Nanobody changes against a Roadblock/LAMTOR2 domain protein

An aspartate stands out in a loop of the target, a Roadblock/LAMTOR2 domain-containing protein from a candidate division TA06 bacterium. A glycine and a methionine follow it, and a helix lies alongside. The binder is a nanobody. Every structure and outcome here is computed by modelling, with no assay behind it.

Target sequence: MINYEEKLNKLLDKISGSVLVSIVGTDGMGLAHVKKDDSIDIEKMDADVTSIILNSDKVAKSRDKGNLMEMFFTTGYSTYIIIPINELYFVYLIVEGENQNLGLARYELHKTVVEIEESLK

Starting nanobody: QVQLVETGGGLVQPGGSLKLSCAASGSISSDDPMGWYRQAPGKQRELVATMISEDRIRSEDSVKGRFTISRDNAKNTVYLQMNSLKPEDTAVYYCNAFVPGYDAEQYWGQGTQVTVSS

The two are predicted to dock like this:
């Protein structure tokens, strides 16, 4: 049995500025998460990010140029990185601060997806 | 707003069958995910099956092969056919719908009791 929260904690430990990572079903229901900011409403966040990825998936499919592989967007101090795991689950990560290492964040998040994807069928 | 009304719960013997129905009304699209969760006494609510789209069904391992989710898009109704019922399937079954958009939200029905007992 995979301990998702343990793997997510290890992921966040590798990424400076990380504040939230969550594995979510594409129906908007969270499976596992780790947050460093207790003010985050995880149920609301999971729902909002799910709405974003569902729409992005439609856009990707409308062009018939392959499936969505990753997406990210940056606000003033936060970057959201969203990666589909399969048709049923996705994961997202939030990194904050002025000196974000987004290359490392993307790399480690994809690596974590590879480690967990077989158990999320 | 969205309202979900479950029907079809009841008392059944082990090995029996039940079919649950959930009719959705309000601001919901036929493309919005719908499904079923259940909660047994003293336990956390758990996934049973959800239909994210016609080709994308997520279900809990213990019900695979026994429970089948289906959807009538014209009626905005999702069904759960439960076969080979076991005492451990005893729970309140909740219909769920996820409505994406600017103010994305999860909607829940009031639940229907399923009791599997000799």
């Amino acid at each position: 049995m995979i301990n998702y929260e343990e793997k997510l904690n290890k992921l966040l430990d590798k990424i400076s500025g990380s504040v939230l990572v969550s594995i979510v079903g594409t129906d908007g229901m969270g499976l596992a998460h780790v947050k460093k900011d207790d003010s985050i409403d995880i149920e609301k966040m999971d729902a909002d990010v799910t709405s974003i990825i569902l729409n992005s998936d439609k856009v990707a499919k409308s062009r018939d140029k392959g499936n969505l592989m990753e997406m990210f967007f940056t606000t003033g101090y936060s970057t959201y990185i969203i990666i589909p795991i399969n048709e049923l689950y996705f994961v997202y990560l939030i990194v904050e601060g002025e000196n974000q290492n987004l290359g490392l964040a993307r790399y480690e998040l994809h690596k974590t997806v590879v480690e967990i994807e077989e158990s999320l069928k | 707003q969205v309202q979900l009304v479950e029907t079809g719960g009841g008392l059944v013997q082990p090995g029996g069958s039940l079919k649950l129905s959930c009719a959705a009304s309000g601001s919901i699209s036929s493309d919005d995910p719908m499904g079923w969760y259940r909660q047994a006494p003293g336990k956390q609510r758990e996934l049973v099956a959800t239909m994210i789209s016609e080709d994308r069904i997520r279900s809990e391992d213990s019900v695979k092969g026994r429970f089948t989710i289906s959807r009538d898009n014209a009626k905005n109704t999702v069904y759960l056919q439960m076969n080979s019922l076991k005492p451990e399937d005893t729970a309140v079954y909740y219909c769920n719908a996820f409505v994406p958009g600017y103010d994305a939200e999860q909607y829940w029905g009031q639940g229907t009791q399923v009791t599997v007992s000799s």

Numbering runs sequentially along each chain, without an antibody scheme. All changes are in the binder, and each variant is compared with the incumbent, the best design so far, beginning with the starting nanobody.

1. In CDR2, I52 grazes target T26, while R58 forms a salt bridge with target D27, packs against L88 and Y89, and hydrogen-bonds to Y89. A104 in CDR3 rests on target A47. What do I52T, R58N and A104V together do to the interaction? Prediction: They loosen it greatly. No reliable pose emerges. Losing the arginine's charge and reach is a plausible cause, though no change is isolated.

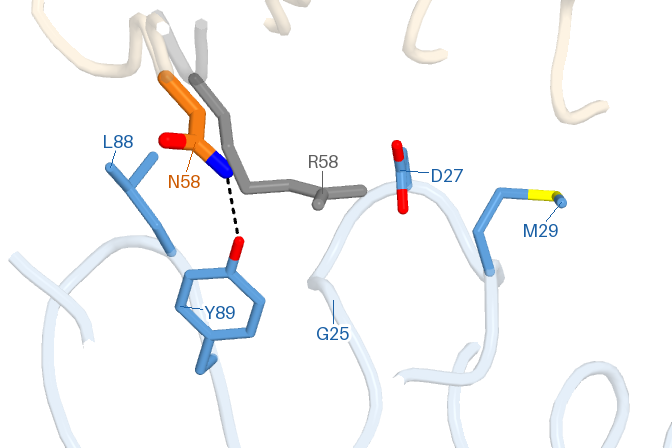
R58N near target D27, L88 and Y89, with the old side chain gray, the new one orange and target residues blue. These views use one predicted model apiece and draw its polar contacts as dashes; some don't hold up in repeat predictions, and the text doesn't count them.

2. Could A104G alone, removing the methyl group that meets target A47, weaken the interaction? Prediction: Yes, it likely weakens it. The glycine backbone hydrogen-bonds to target S51, but binder R58 loses its bond to target Y89. The small nonpolar contact seems useful, and glycine may also slacken the loop.

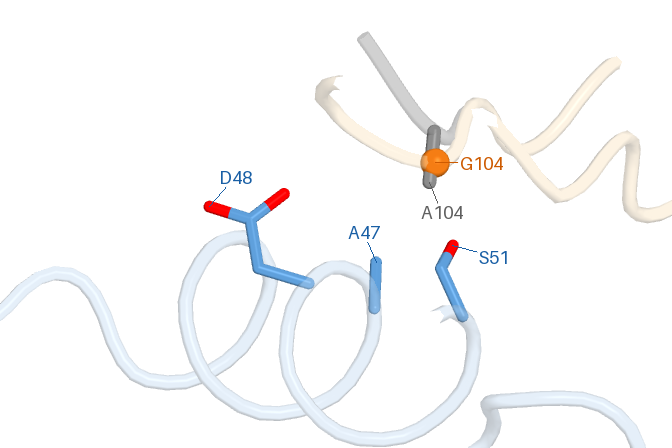
A104G with target A47, D48 and S51.

3. Q106 in CDR3 hydrogen-bonds to the backbone of target D27 and G28 and lies against M29. Is binding impaired by Q106R? Prediction: Yes, impaired. Arginine retains only the G28 bond. Its charged tip probably makes a poor cover for the nonpolar methionine.

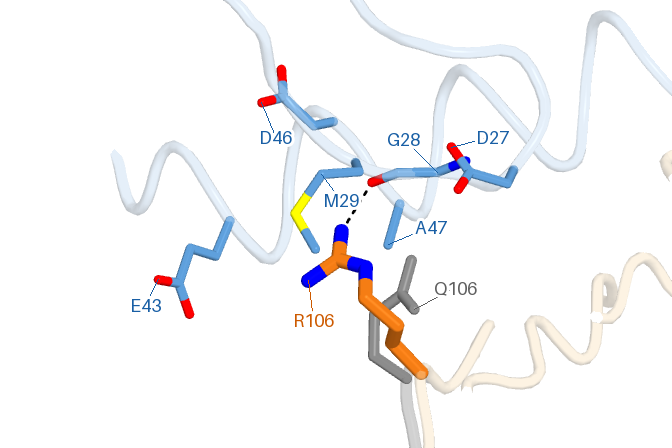
Q106R with target D27, G28 and M29.

4. P33 in CDR1 leans on target D27. How does the P33G variant bind compared with the incumbent? Prediction: About as well, so the incumbent stays. Glycine makes no lasting contact. Binder T50 replaces binder Y37 as a hydrogen-bond partner of target D27, and binder F98 leaves target L54. The proline appears dispensable.

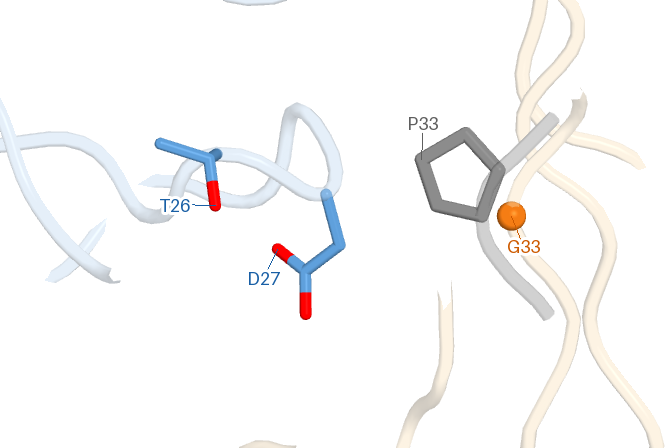
P33G with target T26 and D27.

5. R56 in CDR2 forms salt bridges with target D57 and E87, also packing on E87 and bonding to its backbone, near the like charge of K61. F98 in CDR3 contacts target D27, A47, T50 and L54. Any binding penalty from R56N and F98L, combined with I52T beside target T26? Prediction: Yes, a large one. The complex has no dependable pose, so contacts cannot single out a cause.

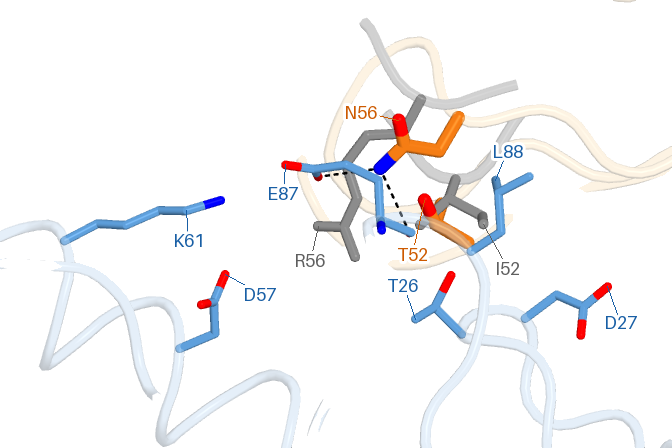
R56N and I52T with target T26, D57, K61 and E87.

6. Consider R56Y, which gives up the salt bridges to target D57 and E87. Does it raise, lower or preserve binding? Prediction: Preserves it, without displacing the incumbent. Tyrosine packs against target E87, and binder I52 gains contact with target D27. The bridges may be worth little, perhaps offset by repulsion from target K61.

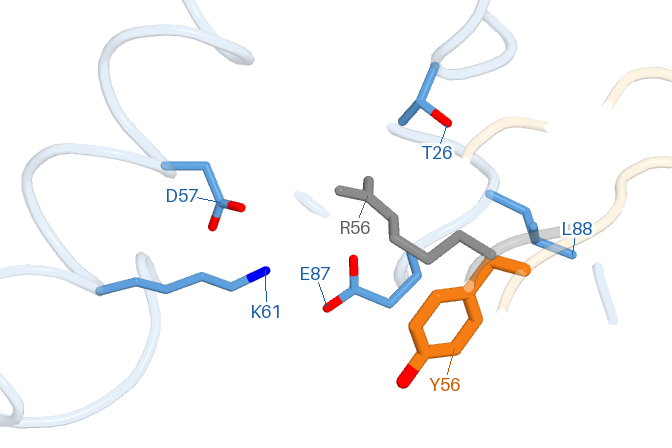
R56Y with target D57, K61 and E87.

7. Binder T50 in CDR2 sits against target D27, F98 spans that aspartate and the helix, and A104 meets target A47. What do T50Q, F98W and A104G do to the interaction? Prediction: They loosen it sharply. The model finds no convincing arrangement. A104G is already unfavorable alone, and the larger side chains may add crowding around target D27.

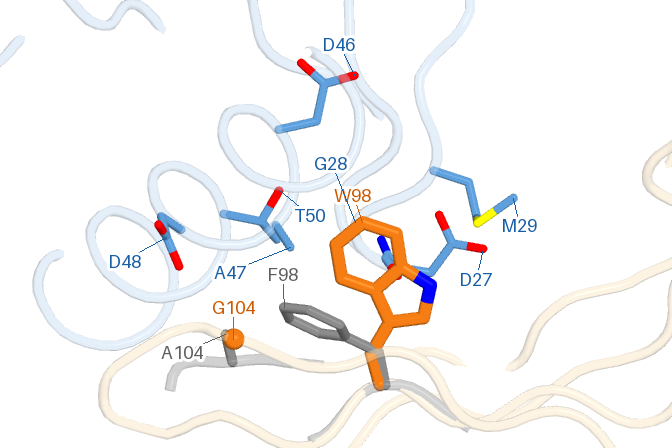
F98W and A104G, laid onto the earlier design's pose, with target D27, A47 and T50.

8. Could R56T, putting a short polar group where arginine reaches target D57 and E87, weaken the interaction? Prediction: Unlikely; it should stay similar, and the incumbent remains. Threonine hydrogen-bonds to target E87. As with tyrosine, this suggests that positive charge is optional here.

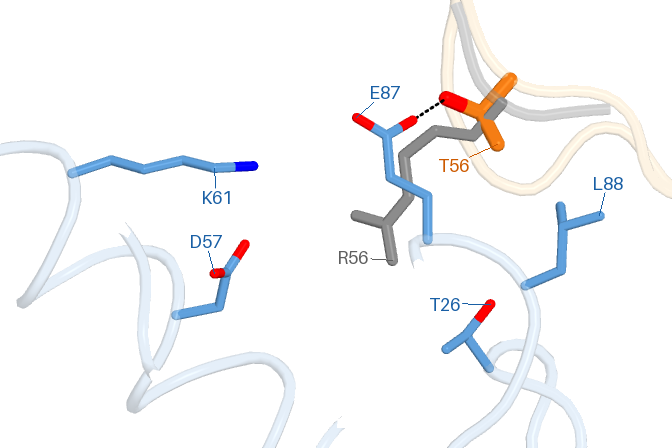
R56T with target D57, K61 and E87.

9. Y102 in CDR3 only brushes target D48. Is binding impaired by Y102N? Prediction: No, it is preserved, with no gain to carry forward. Asparagine skims target K44 and D48, so the position probably lies at the rim, where the ring adds little.

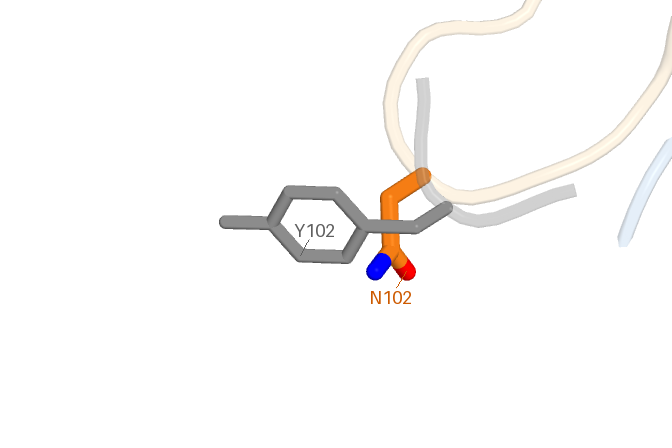
Y102N, with no target residue close enough to be drawn.

10. In CDR2, I52 and I57 lightly touch target T26 and L88 respectively, while Q106 bonds to the target's aspartate loop. How does a variant with I52S, I57G and Q106R compare with the incumbent? Prediction: It binds more weakly. Its placement is uncertain. Q106R, unfavorable by itself, could account for the loss.

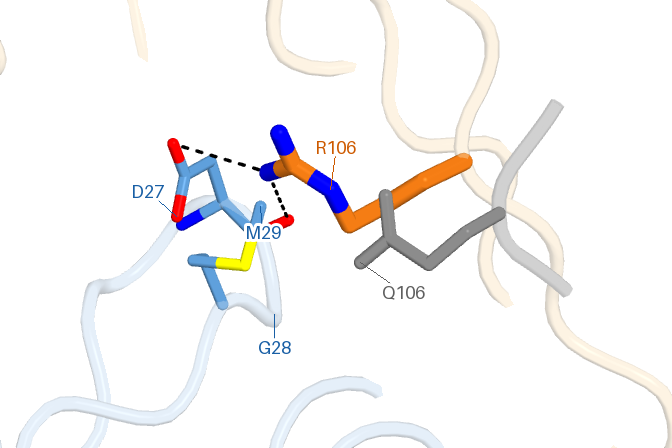
Q106R with target D27, G28 and M29.

11. Binder T50 presses against target D27. Any binding penalty from T50E? Prediction: Yes, a heavy one. No trustworthy pose remains. Glutamate would bring extra length and a negative charge up against the aspartate, so repulsion, crowding or both are likely responsible.

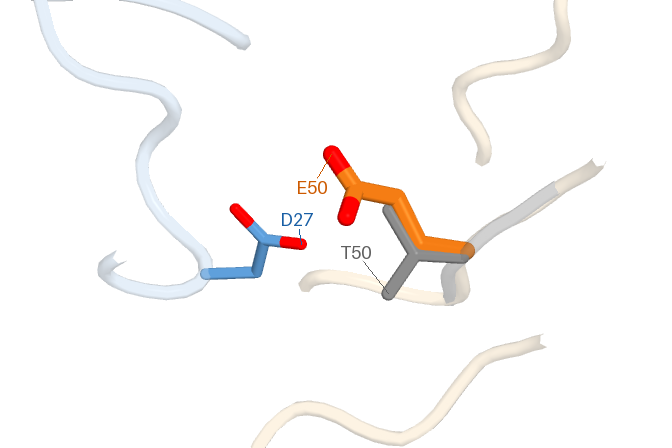
T50E, laid onto the earlier design's pose, with target D27.

12. Binder T50 and R58 both meet target D27, and the backbone of G101 in CDR3 hydrogen-bonds to target S51. Consider T50L, R58Y and G101K. Do they raise, lower or preserve binding? Prediction: They lower it greatly. The model cannot place the binder with confidence. The set removes a salt bridge and enlarges small interface residues, and either could matter.

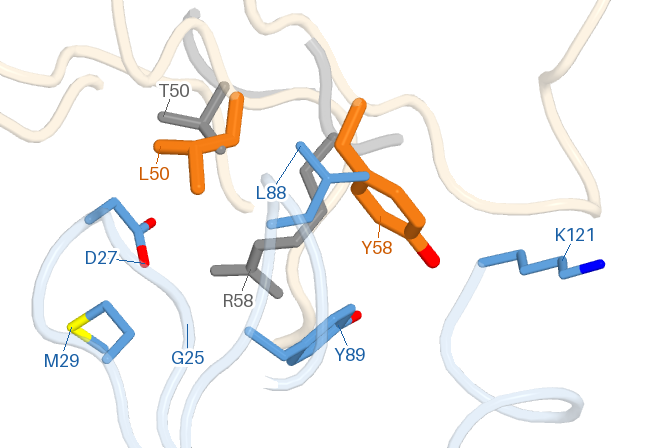
R58Y and T50L, laid onto the earlier design's pose, with target D27, L88 and Y89.

13. I52 makes only glancing contact with target T26. What does I52Q do to the interaction? Prediction: Nothing notable; the interaction holds, as does the incumbent. Glutamine grazes target T26 and L54, and the hydrogen bond to target D27 passes from binder Y37 to binder T50. Such light contact apparently tolerates a polar side chain.

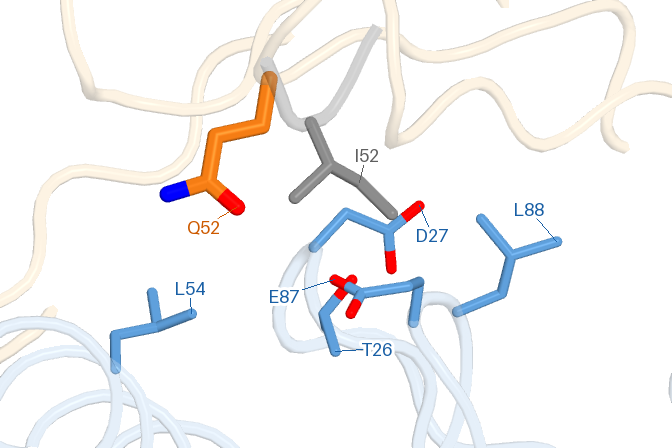
I52Q with target T26, D27 and L54.

14. R56 pairs with target D57 and E87, R58 with target D27, and G101 bonds to target S51. Could R56K, R58A and G101N weaken the interaction? Prediction: Yes, they likely weaken it. No pose is well supported. Since position 56 accepts other residues, suspicion falls on R58A or G101N.

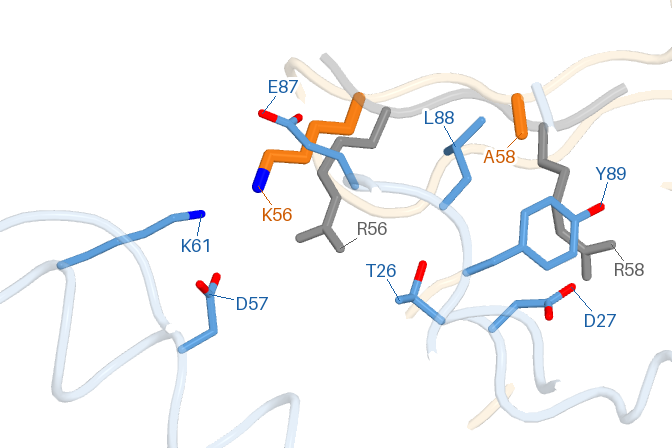
R56K and R58A with target D27, D57, E87 and Y89.

15. In CDR3, F98 contacts target D27, A47, T50 and L54, P100 rests on target S51, and Q106 meets target D27, G28 and M29. Is binding impaired by F98L, P100L and Q106W? Prediction: Not at all; it is enhanced, and this variant becomes the incumbent. L98 keeps target A47 and T50, L100 covers S51 and L54, and W106 lies across D27, G28, M29 and E43. Binder I52 gains packing on target D27 and L54, though binder D103 nears the like-charged target D48. Broader nonpolar coverage probably helps, but the credit belongs to the set.

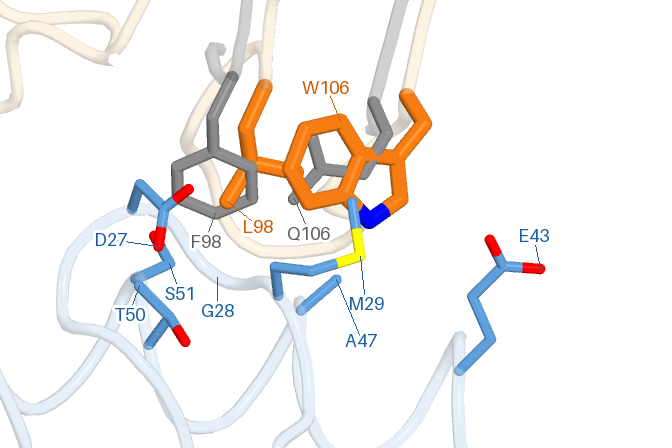
F98L and Q106W with target D27, G28, M29, A47 and T50.

16. P33 contacts target D27, N96 in CDR3 just reaches target M29, and L98 packs against target A47 and T50. How does a variant with P33H, N96V and L98A compare with the incumbent? Prediction: It binds far more weakly. No credible pose is found. Alanine may leave a gap against the helix, or histidine may crowd the aspartate.

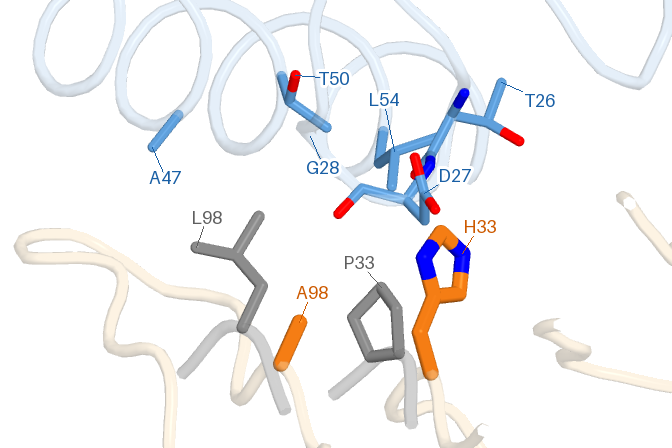
P33H and L98A with target D27, A47 and T50.

17. R58 holds target D27, L88 and Y89, L100 covers target S51 and L54, and D103 in CDR3 forms a salt bridge with target K44, close to D48. Any binding penalty from R58G, L100R and D103K? Prediction: Yes, a severe one. G58 only skims target E87 and L88, R100 packs on and hydrogen-bonds to S51 but leaves L54, and K103 has no steady partner. Backbone bonds from binder G101 to target S51 and binder A104 to target K44 also vanish. The lost salt bridges and packing probably share the blame.

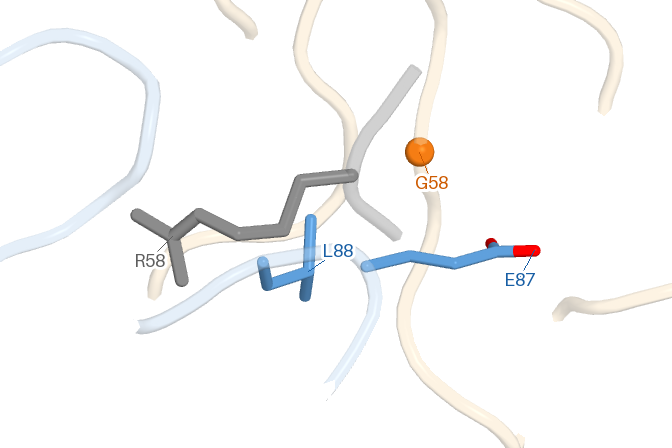
R58G, with the old binder laid onto the new pose, near target E87 and L88.

18. Consider N96G, at a position scarcely touching target M29. Does it raise, lower or preserve binding? Prediction: Raises it, and the change is kept. Glycine has no stable target contact, while binder R58 gains packing on target G25 and binder W106 leaves target E43. These shifts hardly explain the gain; removing the side chain may let its neighbors settle.

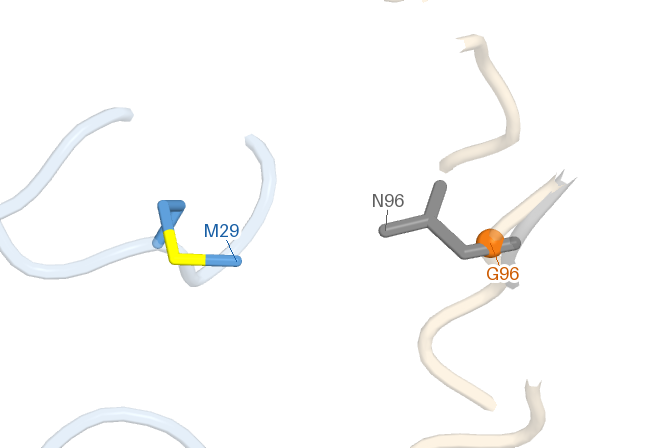
N96G with target M29.

The best design overall carries N96G, F98L, P100L and Q106W. It has a confidently modelled interface and is predicted to bind far better than the starting nanobody.

Final nanobody: QVQLVETGGGLVQPGGSLKLSCAASGSISSDDPMGWYRQAPGKQRELVATMISEDRIRSEDSVKGRFTISRDNAKNTVYLQMNSLKPEDTAVYYCGALVLGYDAEWYWGQGTQVTVSS

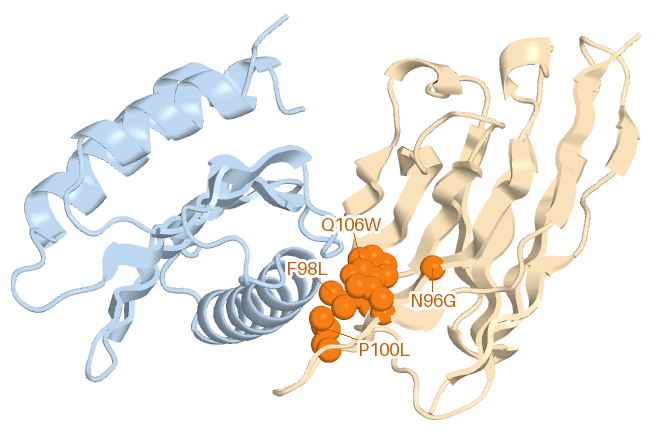
The whole final complex, with the target pale blue, the binder pale orange and side chains that differ from the start as orange spheres.

The predictions favor a binder that surrounds target D27 with a small, neutral hydrogen-bonding residue at position 50 and an arginine at 58, which also reaches target L88 and Y89. Every variant replacing that arginine fares worse, although always alongside other changes. Target M29 seems to suit aromatic cover, supplied by binder Y37, W106 and W108, with glycine at 96.

Along the target helix, the favored design places leucines at 98 and 100 over A47, T50, S51 and L54. Binder G101 and A104 supply backbone hydrogen bonds, and binder D103 and D31 pair with target K44 and K58 respectively. Binder positions 33, 52, 56 and 102 accept some single changes with little predicted effect. The predictions argue against glutamate at 50, glycine at 104 and arginine at 106, and less directly against enlarging G101 or trimming position 98 to alanine.